# Replacing residues in a nanobody against a HicB-like antitoxin

The target is the HicB-like antitoxin of toxin-antitoxin system domain-containing protein from Anaerostipes caccae.

Target sequence: MMKQKMAYPIVLKRTDDGYYVSIPDFDTGTQGETIADAMEMARDAIGLIGTDMEDEGKELPEPNTISPEIVPGDIVTLVDVDFLEYRKK

Starting nanobody, numbered sequentially along the chain: QVQLQESGGGLVQAGGSLRLSCAASGSTSNIFAMGWYRQAPGKEREFVAGIGEFGGTDYADSVKGRFTISRDNDTVYLQMNSLKPEDTAVYYCAARVLVFGADPRVEVYWGQGTQVTVSS

Predicted complex (target, then binder):
Amino acid sequence: MMKQKMAYPIVLKRTDDGYYVSIPDFDTGTQGETIADAMEMARDAIGLIGTDMEDEGKELPEPNTISPEIVPGDIVTLVDVDFLEYRKK
Amino acid sequence: QVQLQESGGGLVQAGGSLRLSCAASGSTSNIFAMGWYRQAPGKEREFVAGIGEFGGTDYADSVKGRFTISRDNDTVYLQMNSLKPEDTAVYYCAARVLVFGADPRVEVYWGQGTQVTVSS
Repeated sequence: MMKQKMAYPIVLKRTDDGYYVSIPDFDTGTQGETIADAMEMARDAIGLIGTDMEDEGKELPEPNTISPEIVPGDIVTLVDVDFLEYRKK
Repeated sequence: QVQLQESGGGLVQAGGSLRLSCAASGSTSNIFAMGWYRQAPGKEREFVAGIGEFGGTDYADSVKGRFTISRDNDTVYLQMNSLKPEDTAVYYCAARVLVFGADPRVEVYWGQGTQVTVSS
């Protein structure tokens, strides 16, 4: 089943050099210098991993994981991912 | 570049156990997943088990409850219990890497494989 657009929760954690991004539904993380950069990197990671999963015949994870390890100062938000952008490459 | 070295294969009787290891070396920082695939003679390579960067696991239905994947830094293990003759195959370690930049993509690196033979 081919899904086109999904939204996934992410957790941004401030670091000395910017932000670390946890992507719980994909069991991975990335980083960025700014909030916007970190969100863009997360969107790319989700798109690439998700299409790779589909290419192996796997279903995309449901966007429902909330990290239990959120601490004060963490930013929780959603990123939308258009998987068509990643499938054509 | 990522290099993968598998070990731990061999001959075992049905009902027995084996533990496979796969050590990753080289440019390992962007590995987002590692796992095991297997290929029996005359069959397509099939997924067996995978583990994500923070320990999330996934298994093929045919091995659930019998096989356990685990990870210690850049080494992954596959504990294979209650082995059956249909588990006979060459087992391959794989590492999946995110590449960002001008040509964002996933790259997959493979080991040379280790033979597992389960006799009845």

Every structure and binding verdict here comes from computation, not from experiment.

## p.Phe32Trp and p.Gly55Arg

What do larger side chains in CDR1 and CDR2 do?

Result: The variant is a poorer predicted binder than the starting design, which remains the incumbent. Trp32 rests on target Ile49 as phenylalanine did, and Arg55 keeps glycine's backbone hydrogen bond to target Asp27. These unchanged contacts do not explain the drop.

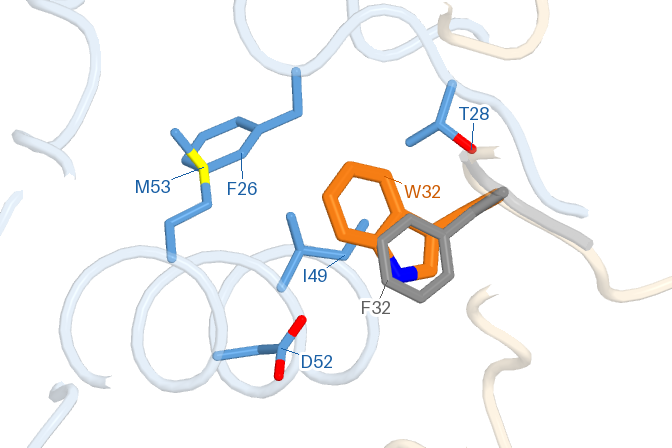
p.Phe32Trp near target Ile49 and Asp52, with the old side chain gray, the new one orange and target residues blue. Only one of the repeated predictions is pictured each time, with dashes for its possible hydrogen bonds; the text counts only contacts that most of the models share.

## p.Phe32Leu

Can leucine stand in for the CDR1 ring?

Result: The calculation strongly disfavors it. Phe32 lies against target Ile49, whereas the leucine variant cannot be placed reliably. Hydrophobicity alone seems insufficient here.

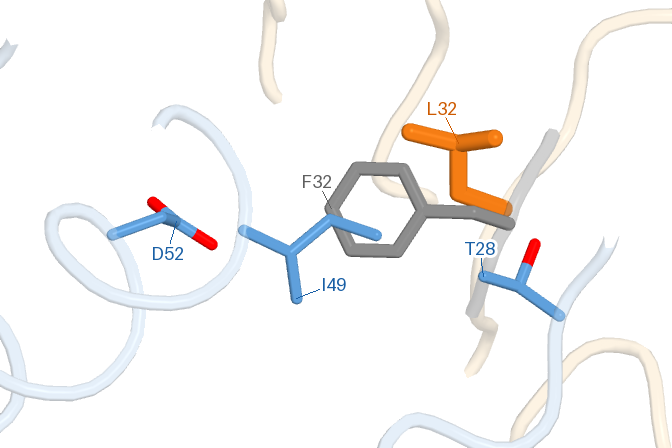
p.Phe32Leu overlaid on the earlier pose, near target Thr28, Ile49 and Asp52.

## p.Arg96Asn and p.Pro104Arg

What if CDR3 gives up an arginine and gains one elsewhere?

Result: The predicted loss is large, with no dependable pose. Arg96 forms salt bridges with target Asp52 and Glu56, which neutral asparagine cannot do, and Pro104 leans on target Leu48. Either replacement could be responsible.

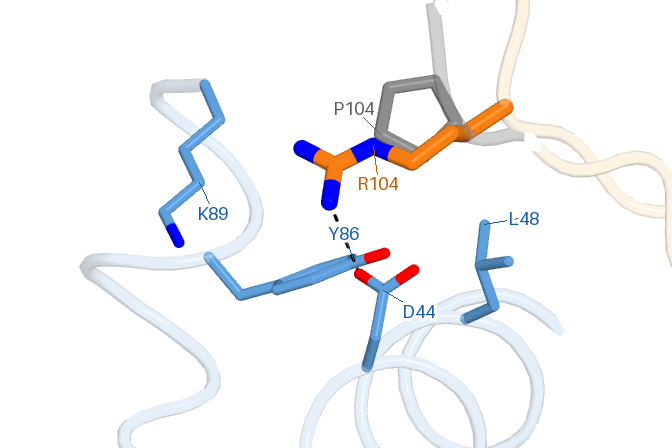
p.Pro104Arg near target Asp44 and Leu48.

## p.Phe32Gln and p.Val106Arg

How do polar side chains fare at these CDR1 and CDR3 positions?

Result: By the model, this variant is much less likely to bind, and its placement is uncertain. In the incumbent, Phe32 covers target Ile49 and Val106 meets target Leu48 and Asp52. Polar groups may suit that partly greasy helical surface poorly.

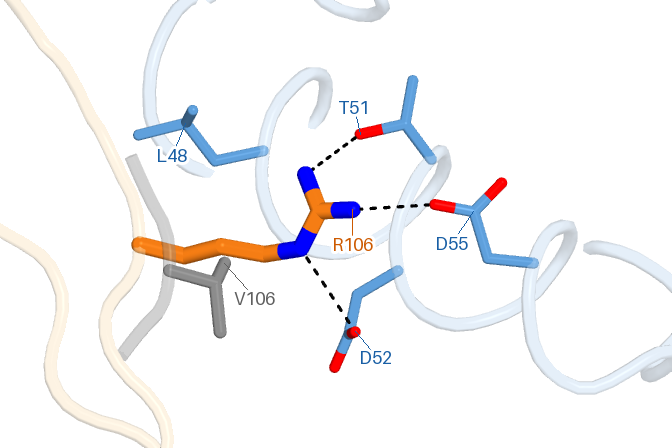
p.Val106Arg near target Leu48, Asp52 and Asp55.

## p.Glu53Arg and p.Phe100Trp

What comes of a charge reversal in CDR2 and a larger ring in CDR3?

Result: The pair brings a predicted gain and becomes the incumbent. Arg53 keeps the backbone hydrogen bonds to target Asp27 and packs against target Thr28, where glutamate made a hydrogen bond. Trp100 retains phenylalanine's contacts with target Met41, Asp44 and Ala45 and also reaches Leu48, from which binder Pro104 eases away. Broader helix coverage could help, as could removing a negative charge near target Asp27, but the contributions cannot be separated.

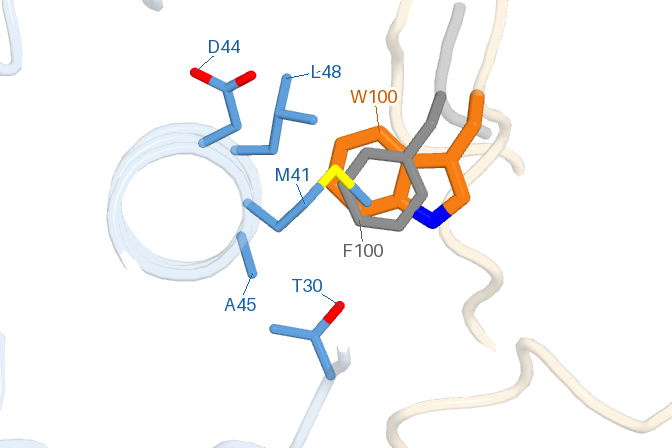
p.Phe100Trp near target Met41, Asp44, Ala45 and Leu48.

## p.Gly52Glu

Does glutamate suit this CDR2 position?

Result: It is far inferior by the score. Gly52 only grazes target Asp27, while Glu52 presses against it, probably causing charge repulsion. Binder Arg53 loses its backbone-to-backbone bond with that aspartate, and framework Tyr37 and Phe47 stop packing against target Glu56 and Lys58, respectively.

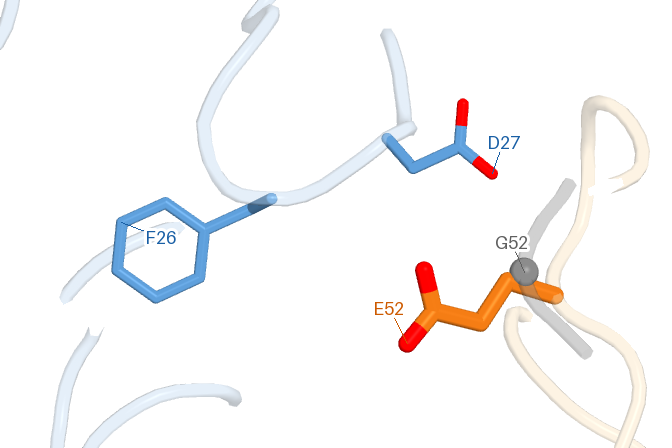
p.Gly52Glu beside target Phe26 and Asp27.

## p.Arg96Gly

What happens without a side chain at CDR3 position 96?

Result: A large predicted loss follows, and the model finds no convincing arrangement. Glycine cannot supply arginine's salt bridges to target Asp52 and Glu56 or its packing on Glu56, which suggests these anchor the loop.

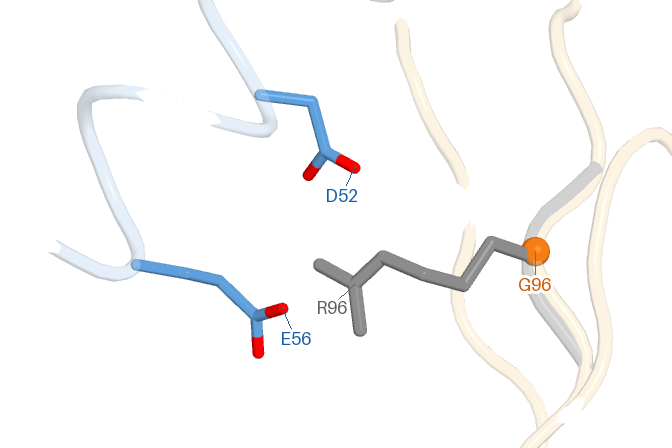
p.Arg96Gly overlaid on the earlier pose, near target Asp52 and Glu56.

## p.Gly52Leu and p.Pro104Leu

How does leucine do at these lightly engaged CDR2 and CDR3 positions?

Result: The variant is a much poorer predicted binder, without a trustworthy pose. In the incumbent, Gly52 just brushes target Asp27 and Pro104 hardly meets target Leu48, so lost contacts explain little. A change in loop shape is possible.

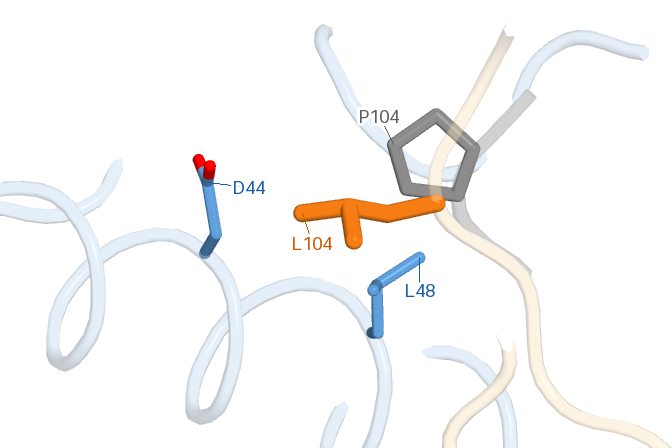
p.Pro104Leu overlaid on the earlier pose, near target Asp44 and Leu48.

## p.Val106Lys

Does a positive charge in CDR3 suit the neighborhood of target Asp52?

Result: The calculation heavily disfavors lysine and settles on no clear pose. Valine fits against target Leu48 as well as Asp52, and its compact, nonpolar shape may matter more than a possible charge pair.

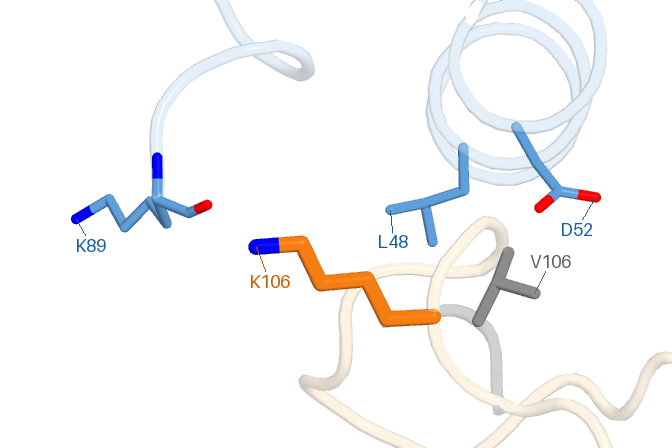
p.Val106Lys overlaid on the earlier pose, near target Leu48, Asp52 and Lys89.

## p.Arg105Lys and p.Val106Glu

What about an acid there, with lysine next door?

Result: This variant is much less likely to bind, by the model, which cannot position it confidently. Arg105 only skims target Leu48, so the likelier cause is glutamate replacing valine's packing with a negative charge near target Asp52. That replacement is not tested alone.

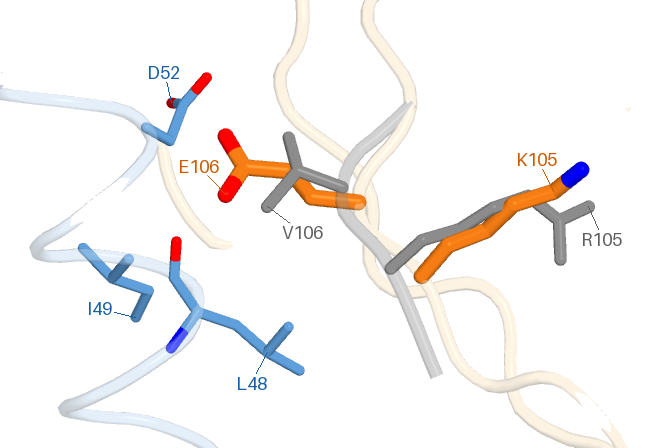
p.Arg105Lys and p.Val106Glu overlaid on the earlier pose, near target Leu48, Ile49 and Asp52.

## p.Gly52Pro and p.Phe54Val

How does CDR2 respond to proline and valine?

Result: The pair is far inferior by the score. Pro52 makes no consistent target contact. Phe54 lay against target Asp27 and Thr28, with a backbone hydrogen bond to Asp27; Val54 lacks that bond and touches target Asp25, Phe26, Asp27 and Pro61.

Binder Phe32 gains packing on target Asp52, and Arg53 trades its backbone-to-backbone bond with target Asp27 for packing. Framework Tyr37 and Phe47 lose their packing too, suggesting that the whole nanobody shifts.

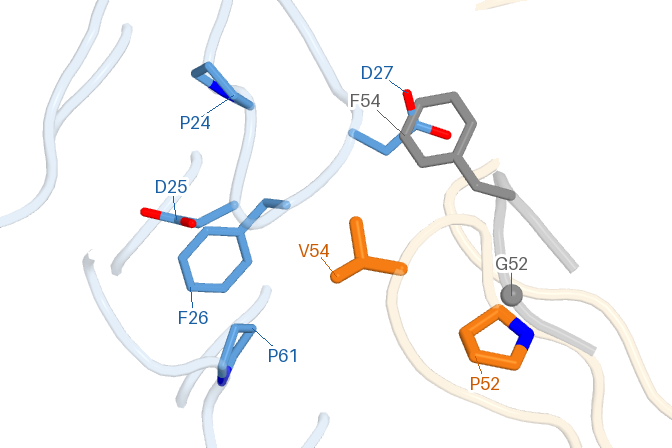
p.Gly52Pro and p.Phe54Val near target Asp25, Phe26, Asp27 and Pro61, with the old binder overlaid on the new pose.

## p.Trp100Ser

Can a small polar residue serve at CDR3 position 100?

Result: Serine causes a large predicted loss. Tryptophan spans target Met41, Asp44, Ala45 and Leu48, while serine holds no lasting contact, presumably leaving that helical patch uncovered.

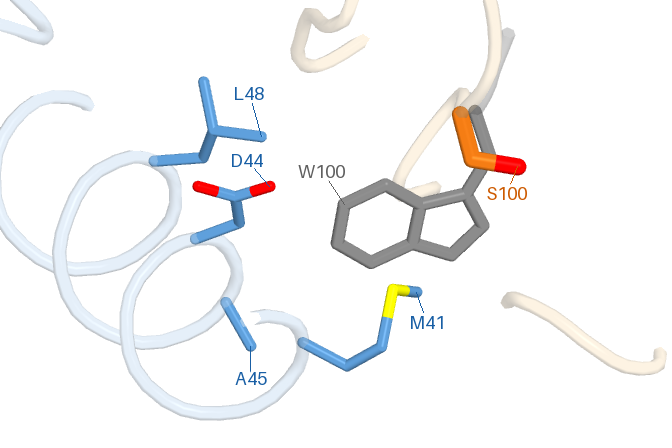
p.Trp100Ser near target Met41, Asp44, Ala45 and Leu48.

## p.Gly52Leu

What does the CDR2 leucine do by itself?

Result: It is favored by the calculation and joins Arg53 and Trp100 in the new incumbent. Leu52 packs against target Asp27, which glycine scarcely reached, although binder Arg53 gives up its backbone hydrogen bonds to that residue. Packing without glutamate's negative charge seems to outweigh the cost. The earlier double-leucine loss therefore points to p.Pro104Leu, alone or in combination.

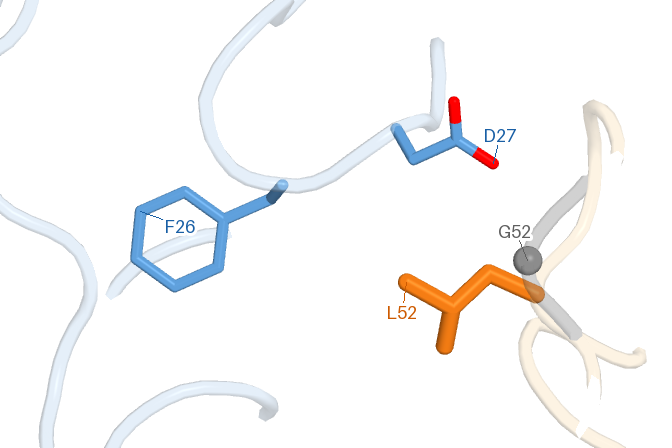
p.Gly52Leu beside target Phe26 and Asp27.

## p.Phe32Trp

How does the CDR1 tryptophan fare alone on this incumbent?

Result: It makes a much poorer predicted binder. Either ring contacts target Ile49, so the contacts offer no explanation. Taken with leucine and glutamine, the outcome suggests a site that suits phenylalanine's size and shape.

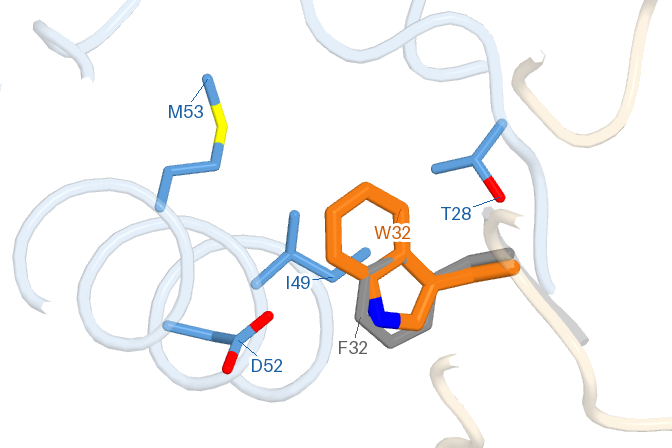
p.Phe32Trp near target Thr28, Ile49, Asp52 and Met53.

## p.Arg96Lys

Is one positive side chain as good as another in CDR3?

Result: Lysine is inferior by the score. It keeps the salt bridges to target Asp52 and Glu56, but its packing moves from Glu56 to Asp52, and binder Trp100 loses target Leu48. Charge appears to preserve the pose, while arginine's longer reach and flat head may fit better.

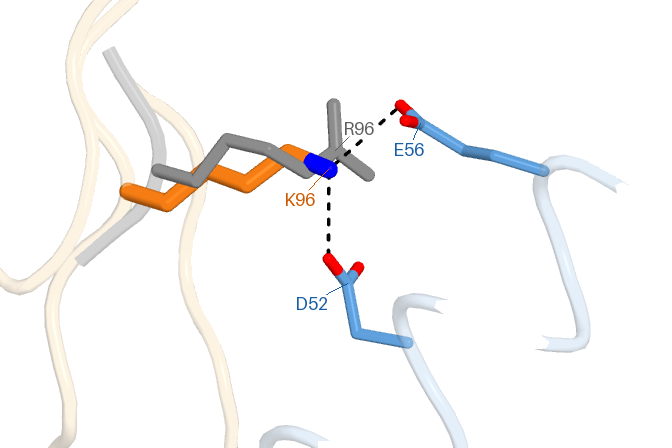
p.Arg96Lys near target Asp52 and Glu56.

## p.Phe54Arg and p.Arg96Asn

What if CDR2 gains an arginine as CDR3 loses one?

Result: The predicted loss is large, and no reliable complex emerges. The pair removes Phe54's ring from target Asp27 and Thr28, and Arg96's charge from target Asp52 and Glu56. The latter could suffice, given the glycine result, so Arg54 cannot be judged separately.

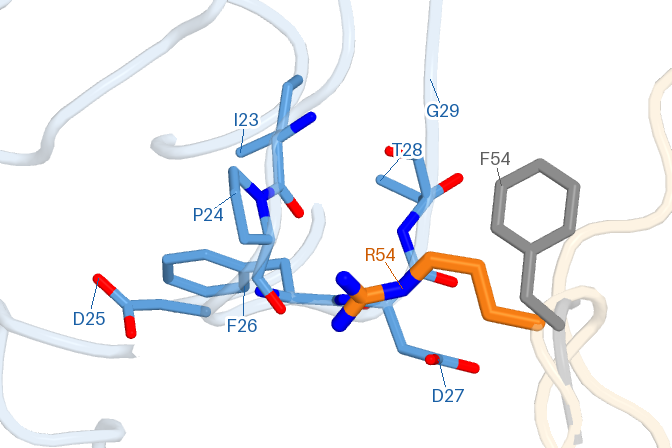
p.Phe54Arg overlaid on the earlier pose, near target Asp25, Phe26, Asp27 and Thr28.

## p.Arg96Met and p.Leu98Met

Can methionine fill both CDR3 positions?

Result: The calculation strongly disfavors the pair and leaves its pose unresolved. Methionine is long but cannot form Arg96's salt bridges, and it is more flexible than Leu98, which nestles against target Ala45, Leu48 and Ile49. The lost charge is a plausible cause, though neither replacement is isolated.

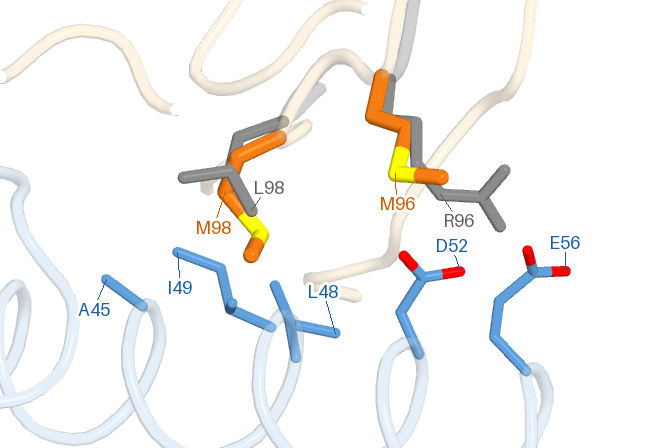
p.Arg96Met and p.Leu98Met overlaid on the earlier pose, near target Ala45, Leu48, Ile49, Asp52 and Glu56.

## What this target wants from a binder

The best design carries p.Gly52Leu, p.Glu53Arg and p.Phe100Trp. It is a far better predicted binder than the start, with moderate confidence in its modelled interface.

Final sequence: QVQLQESGGGLVQAGGSLRLSCAASGSTSNIFAMGWYRQAPGKEREFVAGILRFGGTDYADSVKGRFTISRDNDTVYLQMNSLKPEDTAVYYCAARVLVWGADPRVEVYWGQGTQVTVSS

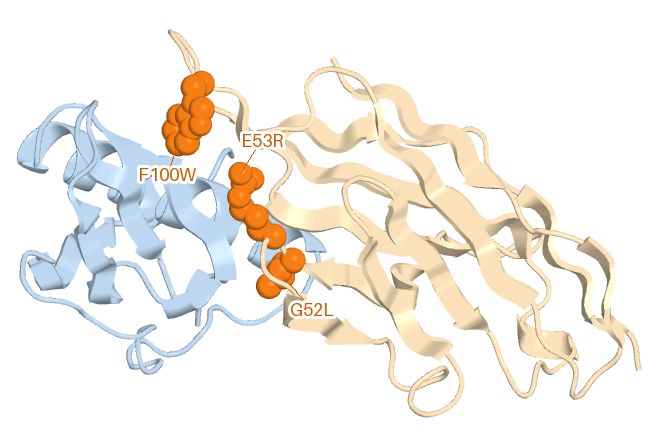
The final complex, with the target pale blue, the binder pale orange and the side chains that differ from the start as orange spheres.

The predictions favor nonpolar cover for the target's helical surface from Met41 to Ile49: phenylalanine at binder position 32, a large ring at 100 and compact valine at 106, alongside Leu98. For target Asp52 and Glu56, they favor a positive charge at binder position 96, preferably arginine.

At the target's Asp27–Thr28 strand, they favor leucine at binder position 52, with Arg53 supported only in combination with Trp100. Binder Phe54, Gly55 and Gly56 supply backbone hydrogen bonds to target Asp27. Binder Tyr37 meets target Glu56, while binder Phe47 and Asp58 engage target Lys58, although these three are never varied.

The calculations argue against an acid at binder position 52, a charge at 106, a neutral residue at 96, a small polar residue at 100 and resizing Phe32. More tentatively, they favor keeping Pro104, despite how little it touches the target.